# Mutating a minibinder against a Devosia acyl-CoA transferase

The target is an acyl-CoA transferase from Devosia, or possibly one domain of it.

Target sequence: MAARKGEQILVALEAVLQAAVPALGRNTPLPEAIDQVLRLLDGPPAQQTEAYLNPPMYEFTMRPFVQIIVVNSDDAARDAAVDTLYQALAAAIAGITDLGGLITDIRPQPPSAAPRELFGMPGMSGAEFDIEIDYWSETTAG

Starting binder: SKEEVQTGEVRFPNAEGKSDEKFERFLKQLERPTRKEYPGQDIEIDAEKRREGDDAVYEITRTVRQ

Predicted structure:
Amino acid sequence: MAARKGEQILVALEAVLQAAVPALGRNTPLPEAIDQVLRLLDGPPAQQTEAYLNPPMYEFTMRPFVQIIVVNSDDAARDAAVDTLYQALAAAIAGITDLGGLITDIRPQPPSAAPRELFGMPGMSGAEFDIEIDYWSETTAG
Amino acid sequence: SKEEVQTGEVRFPNAEGKSDEKFERFLKQLERPTRKEYPGQDIEIDAEKRREGDDAVYEITRTVRQ
């Protein structure tokens, strides 16, 4: 049984991001002792936006997101590491057109601060950004 | 031989300048389900584009021949 279209897209997106930043994982748990986090998270369920008849096709928008967290006592080195990782990931996404014919459009969103539960901890810097993706699926499961 | 004609419509809001590109990507995504539904058959796809305000709308005619 083939994976859902949304799953195929997330696997392909993960591969593109990992080519730029090999340490990146998908849906990996936060470590108990946080020193660096690089992960792609699936986000909320994709939302159906349109339908087409004959053959039946359903348009979806998904919004996965990337988290970058670096812990380092050197403030300048820490912030530079976050920026370097963000730039590498952003450049990889900018090179995507249709992800091997899987998608209609991809729109990375501006970055924001790392997750609130980690915000403001000593020696920590982070960035988080959403990636909006439009695609069509053969099923309502997306 | 038999010929079946099917119509459909797809809309791209606020797509001025990019709607043809998005339509081509939609057509790419349609290839697999079409092959599954009509394996080994000749499929002809024609489309007419119109504007409705800021939206681009493509009227699709699909002809299936045995």

Nothing here is measured: all structures and outcomes are computed predictions.

## The binder's helix

The first variant is K22I/K36R. Binder Lys22 rests against target Thr104 and forms a salt bridge with Asp105, while binder Lys36 pairs with target Glu138. If we introduce both mutations, we see much looser predicted binding. The complex can no longer be modelled reliably. Isoleucine cannot make a salt bridge, which may be the cost, though the arginine could also contribute.

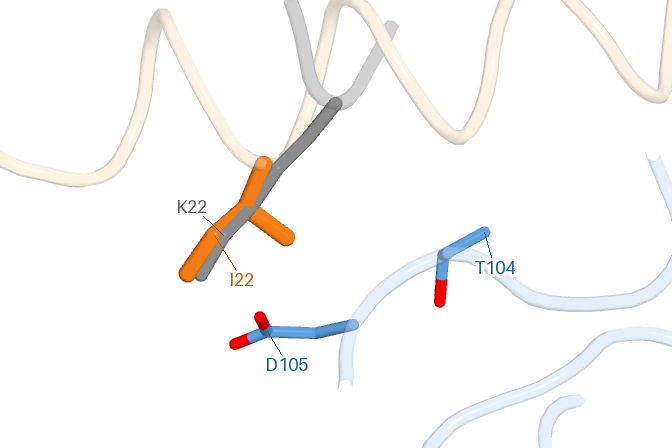
K22I beside target Thr104 and Asp105, with the old side chain gray, the new one orange and target residues blue. Here and below, any dashes link polar atoms that lie close in one sampled model; the text counts only contacts that most of the models share.

R25W replaces a binder arginine that lies against target Thr97, Asp98 and Thr104 and hydrogen bonds to the Thr104 backbone. If it is made, binding is likely to be poorer. No dependable placement emerges. A rigid indole presumably cannot stand in for a flexible cation beside an acidic loop.

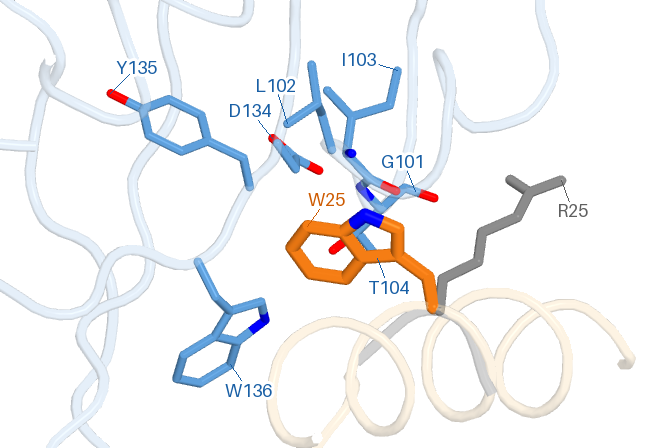
R25W laid onto the earlier design's pose, near target Leu102, Ile103, Thr104 and Trp136.

R25L/E37K changes the same arginine along with binder Glu37, which grazes target Pro55. The pair would seem to leave predicted affinity lower. The binder's position becomes uncertain. Leucine lacks arginine's charge and hydrogen-bonding group, a plausible cause, although the mutations are not separated.

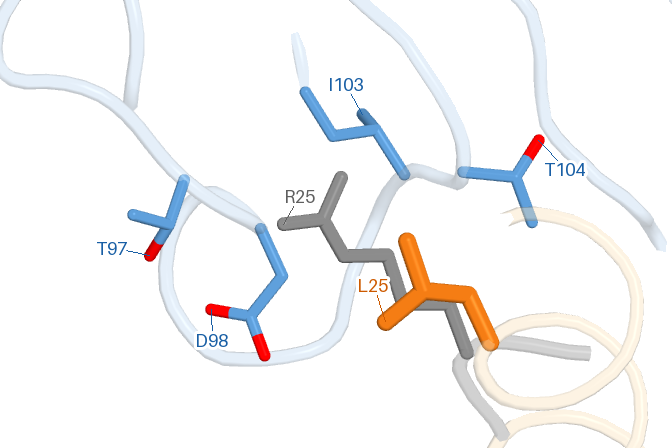
R25L near target Thr97, Asp98, Ile103 and Thr104.

R25L/Q29E also alters binder Gln29, which hydrogen bonds to target Lys5, Thr104 and the Trp136 backbone and touches Leu102, Ile103 and Trp136. If the binder takes on both, its engagement is expected to be impaired. Its docking is again unresolved. Glutamate might suit Lys5, but it gives up the amide's ability to donate hydrogen bonds, and Arg25 is missing too.

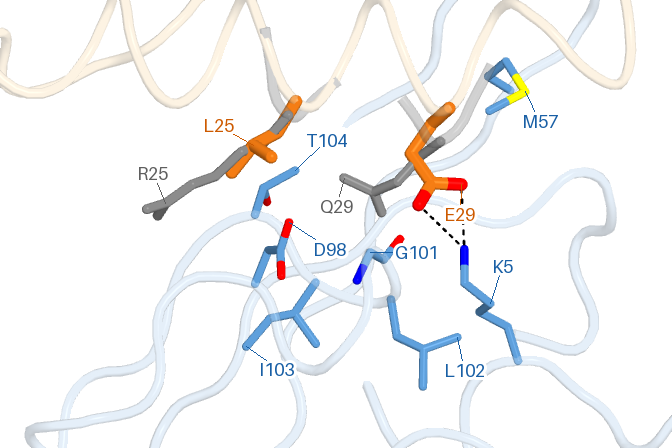
Q29E and R25L near target Lys5, Asp98, Ile103 and Thr104.

F26Y/L30Q changes binder Phe26, which meets target Tyr52 and Trp136, and binder Leu30, which covers target Pro55 and Met57. The predicted affinity trails that of the working design by a wide margin. There is no trustworthy structure, but both mutations add polar groups to a hydrophobic patch, where burying them is probably costly.

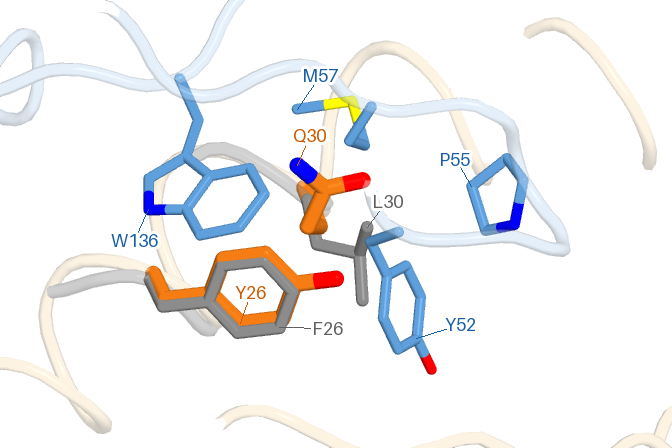
F26Y and L30Q laid onto the earlier design's pose, by target Tyr52, Pro55, Met57 and Trp136.

Q29N shortens the binder glutamine that reaches target Lys5, Thr104 and Trp136. If we introduce it, modelled binding is far looser. The binder finds no clear seat. Since the amide is retained, the lost methylene probably leaves it out of reach of its partners.

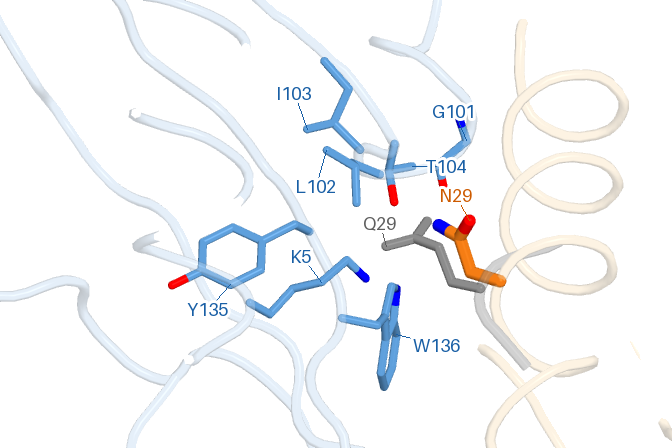
Q29N laid onto the earlier design's pose, near target Lys5, Thr104 and Trp136.

## Around the target's Tyr52, Asn54 and Pro55

Q6S/F26Y shrinks binder Gln6, which leans on target Asn54, and adds a hydroxyl to binder Phe26, beside target Tyr52 and Trp136. With these made, binding is likely to be poorer. The modelled arrangement is unreliable. Both variants containing Tyr26 fare badly, suggesting an unwelcome hydroxyl, though neither isolates it.

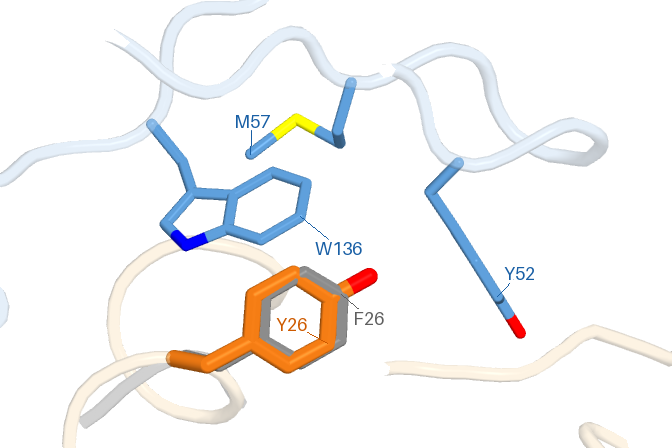
F26Y among target Tyr52, Met57 and Trp136.

Q6H/E16D changes that same glutamine and binder Glu16, a loop residue without lasting target contact. It would seem to leave predicted affinity higher. His6 only brushes Asn54, Asp16 sits near the like-charged target Asp105, and binder Phe12 gains contact with target Thr104. These contacts do not clearly explain the gain. The variant becomes the working design.

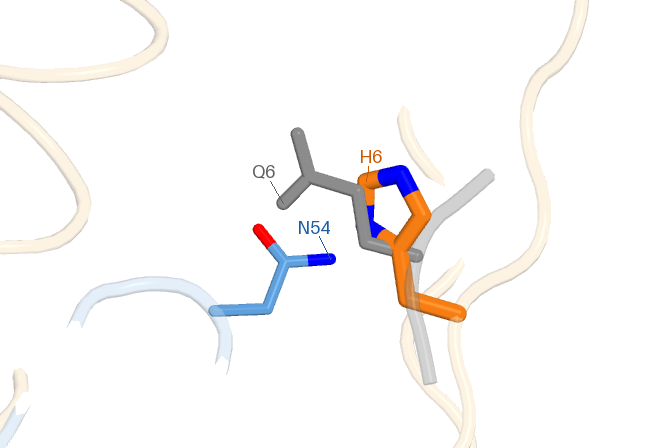
Q6H beside target Asn54.

E9S/E37K replaces binder Glu9, which skims target Tyr52, and binder Glu37, now resting on target Pro55. If the binder takes on these mutations, its engagement will likely be enhanced. Ser9 stays marginal, while Lys37 keeps the Pro55 contact and hydrogen bonds to target Asn54. That bond may help, as may removing negative charge near an acidic target. Both mutations are kept, and the earlier R25L/E37K loss now looks more attributable to Leu25.

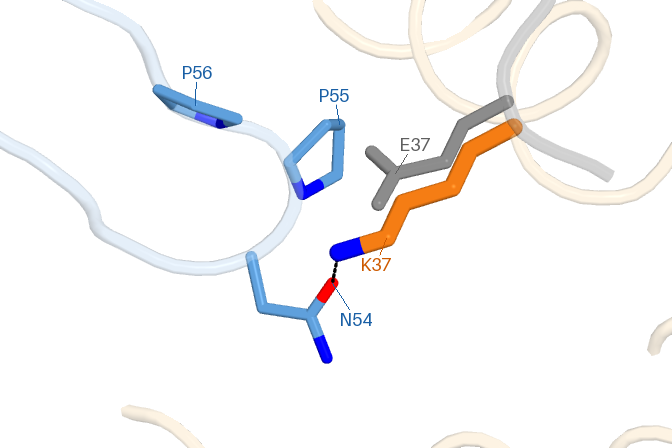
E37K near target Asn54, Pro55 and Pro56.

L30F/R62T enlarges binder Leu30, against target Tyr52, Pro55 and Met57, and replaces binder Arg62, which hydrogen bonds to the target's Asn54 backbone. The predicted affinity roughly equals that of the working design. Phe30 keeps leucine's partners and Thr62 makes no lasting contact. Among other shifts, binder His6 bonds to Asn54 and Val10 reaches Tyr52, while Phe26 leaves Tyr52. Gains and losses may cancel, and neither mutation is adopted.

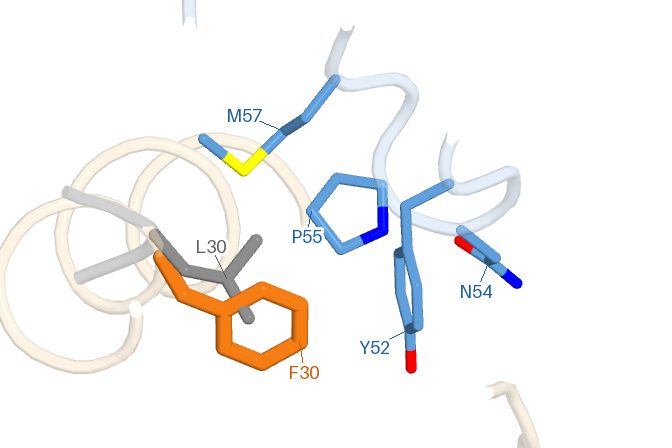
L30F by target Tyr52, Asn54, Pro55 and Met57.

L30F/P33A pairs the same leucine mutation with a change to binder Pro33, which touches target Pro55, Met57 and Glu138. If we introduce both, we see much looser predicted binding. No credible complex forms in the model. Reshaping residues a helical turn apart may disturb their shared fit over Pro55 and Met57.

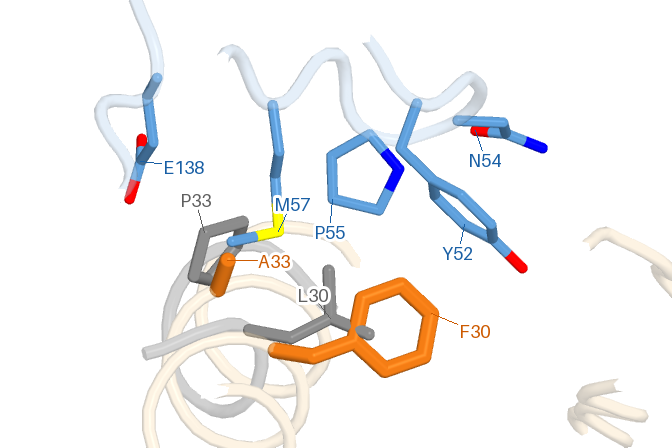
L30F and P33A near target Tyr52, Pro55, Met57 and Glu138.

Q41A/R62T alters binder Gln41, a loop residue with no regular target partner, and again Arg62, bonded to the Asn54 backbone. If these are made, binding is likely to be better. Ala41 stays clear of the target and Thr62 grazes Tyr52. Binder Val10, Lys22 and Thr34 settle against target Tyr52, Asp105 and Pro55 respectively, while Lys22 and Gln29 let go of Thr104 and Gln29 also leaves Ile103. A small reseating may be responsible, but neither mutation can be credited alone. Both are carried forward.

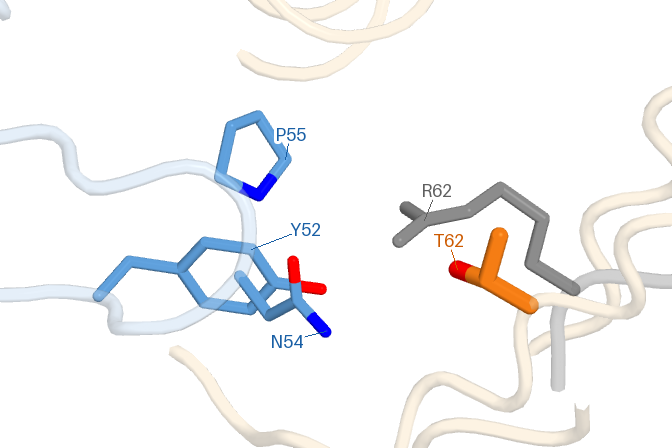
R62T near target Tyr52, Asn54 and Pro55.

## The helix face and the second strand

L30F is now tried alone, with binder Leu30 lying on target Tyr52 and Pro55. It would seem to leave predicted affinity lower. Phe30 adds target Met57 and binder Gln29 regains Ile103 and Trp136, but binder Phe26 loses Tyr52, as it did in L30F/R62T. The larger ring may displace its neighbor, so extra contact need not mean a better fit.

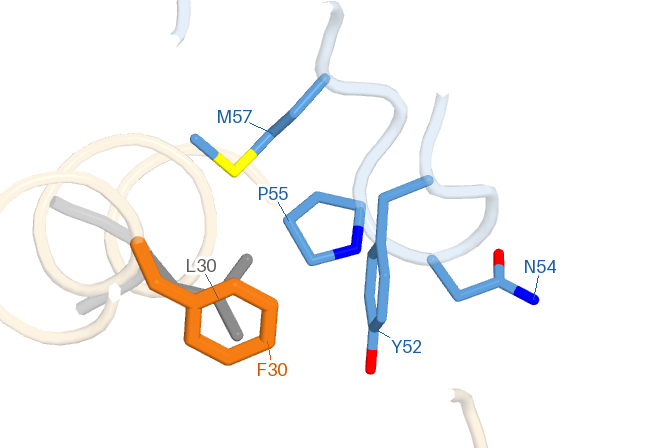
L30F against target Tyr52, Pro55 and Met57.

R25H/Q29V replaces binder Arg25, which touches target Asp98 and bonds to the Thr104 backbone, and binder Gln29, bonded to target Lys5. If the binder takes on both, its engagement will likely be impaired. His25 touches Gly101, Ile103 and Thr104 and bonds to the Ile103 backbone instead, while Val29 meets Met57. The Lys5 bond goes, as does the salt bridge from binder Lys36 to target Glu138. The shorter side chains apparently cannot make up for these polar links.

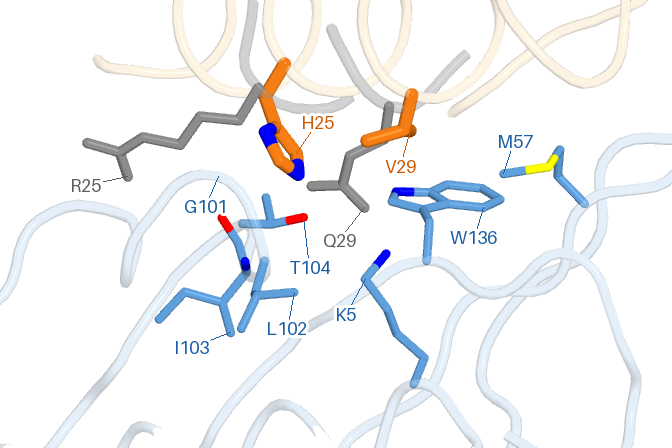
R25H and Q29V near target Lys5, Met57, Gly101, Ile103 and Thr104.

F26M/K36Y changes binder Phe26, against target Tyr52 and Trp136, and binder Lys36, paired with target Glu138. The predicted affinity falls far short of the working design's. The binding mode is left undefined. Losing the aromatic ring, the salt bridge or both could account for this.

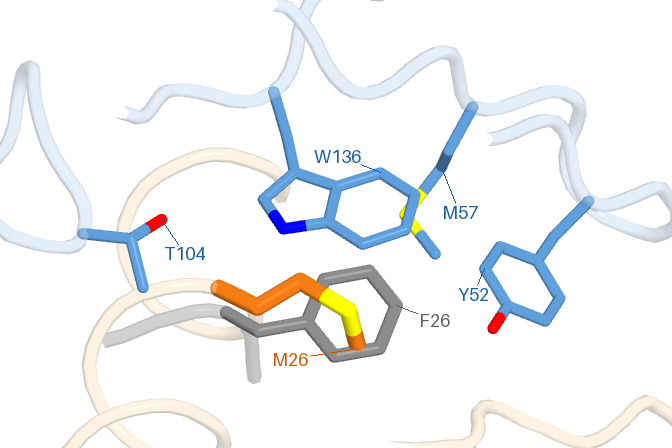
F26M among target Tyr52, Met57, Thr104 and Trp136.

P33A alone replaces the binder proline touching target Pro55, Met57 and Glu138. If we introduce it, we see tighter predicted binding. Ala33 keeps only Pro55 and binder Thr34 loses its contact there, but binder Phe26 and Leu30 both reach Met57. Alanine suits a helix better than proline and may let this face sit closer. The L30F/P33A loss may therefore reflect Phe30 or the combination, although the background differed. P33A joins the working design.

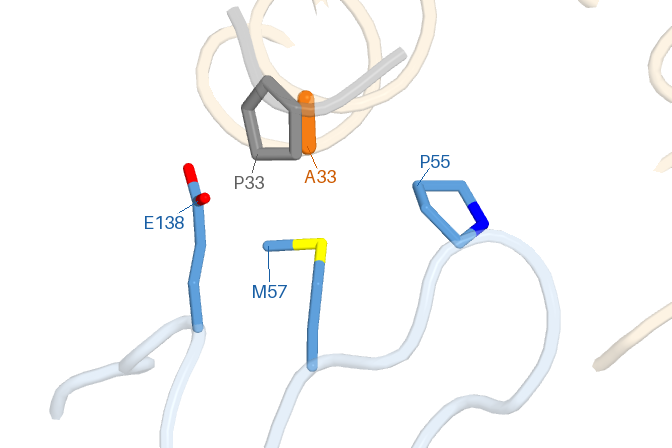
P33A near target Pro55, Met57 and Glu138.

R51I changes binder Arg51, on the second strand and without persistent target contact. If it is made, binding is likely to be comparable. Ile51 also stays away from the target, which probably explains the indifference, and it is not retained.

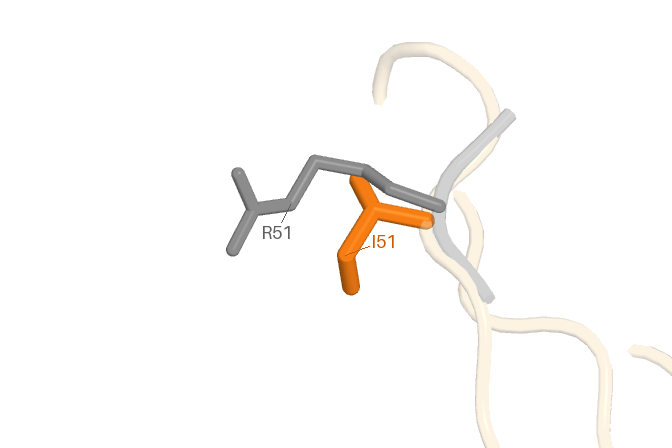
R51I, with no target residue close enough to be drawn.

## What the target asks of a binder

The best design carries Q6H/E9S/E16D/P33A/E37K/Q41A/R62T. Its interface is modelled with confidence, and it is predicted to bind far better than the start.

Final binder: SKEEVHTGSVRFPNADGKSDEKFERFLKQLERATRKKYPGADIEIDAEKRREGDDAVYEITTTVRQ

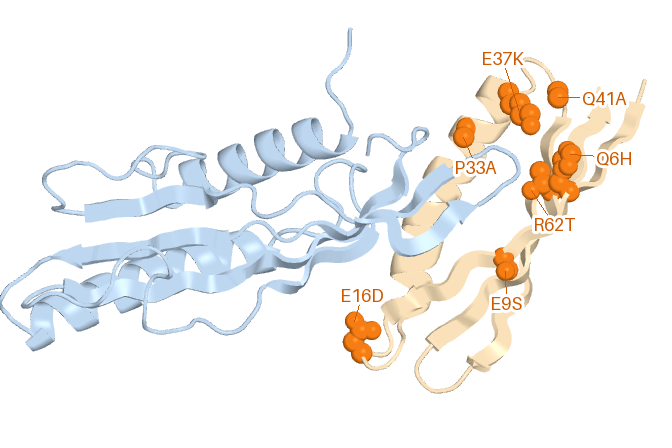
The final complex, with the target pale blue, the binder pale orange and side chains that differ from the start as orange spheres.

The predictions favor a helix with a hydrophobic center over the target's Tyr52, Pro55, Met57 and Trp136. On the binder, that means phenylalanine at 26, leucine at 30 and a small, helix-friendly alanine at 33. Val10 and Ile60 support this patch from the strands, while His6 meets target Asn54 and the Arg11 backbone bonds to target Glu50.

Around that center, the predictions favor long polar side chains: binder Lys22 for target Asp105, Arg25 for Asp98 and the Thr104 backbone, Gln29 for Lys5, and Lys36 for Glu138. The evidence is most direct at 25 and 29, since 22 and 36 change only in paired mutations.

They argue against replacing Arg25 with an uncharged side chain, shortening Gln29, enlarging Leu30 or keeping proline at 33, and, less firmly, against adding polar groups to the hydrophobic center.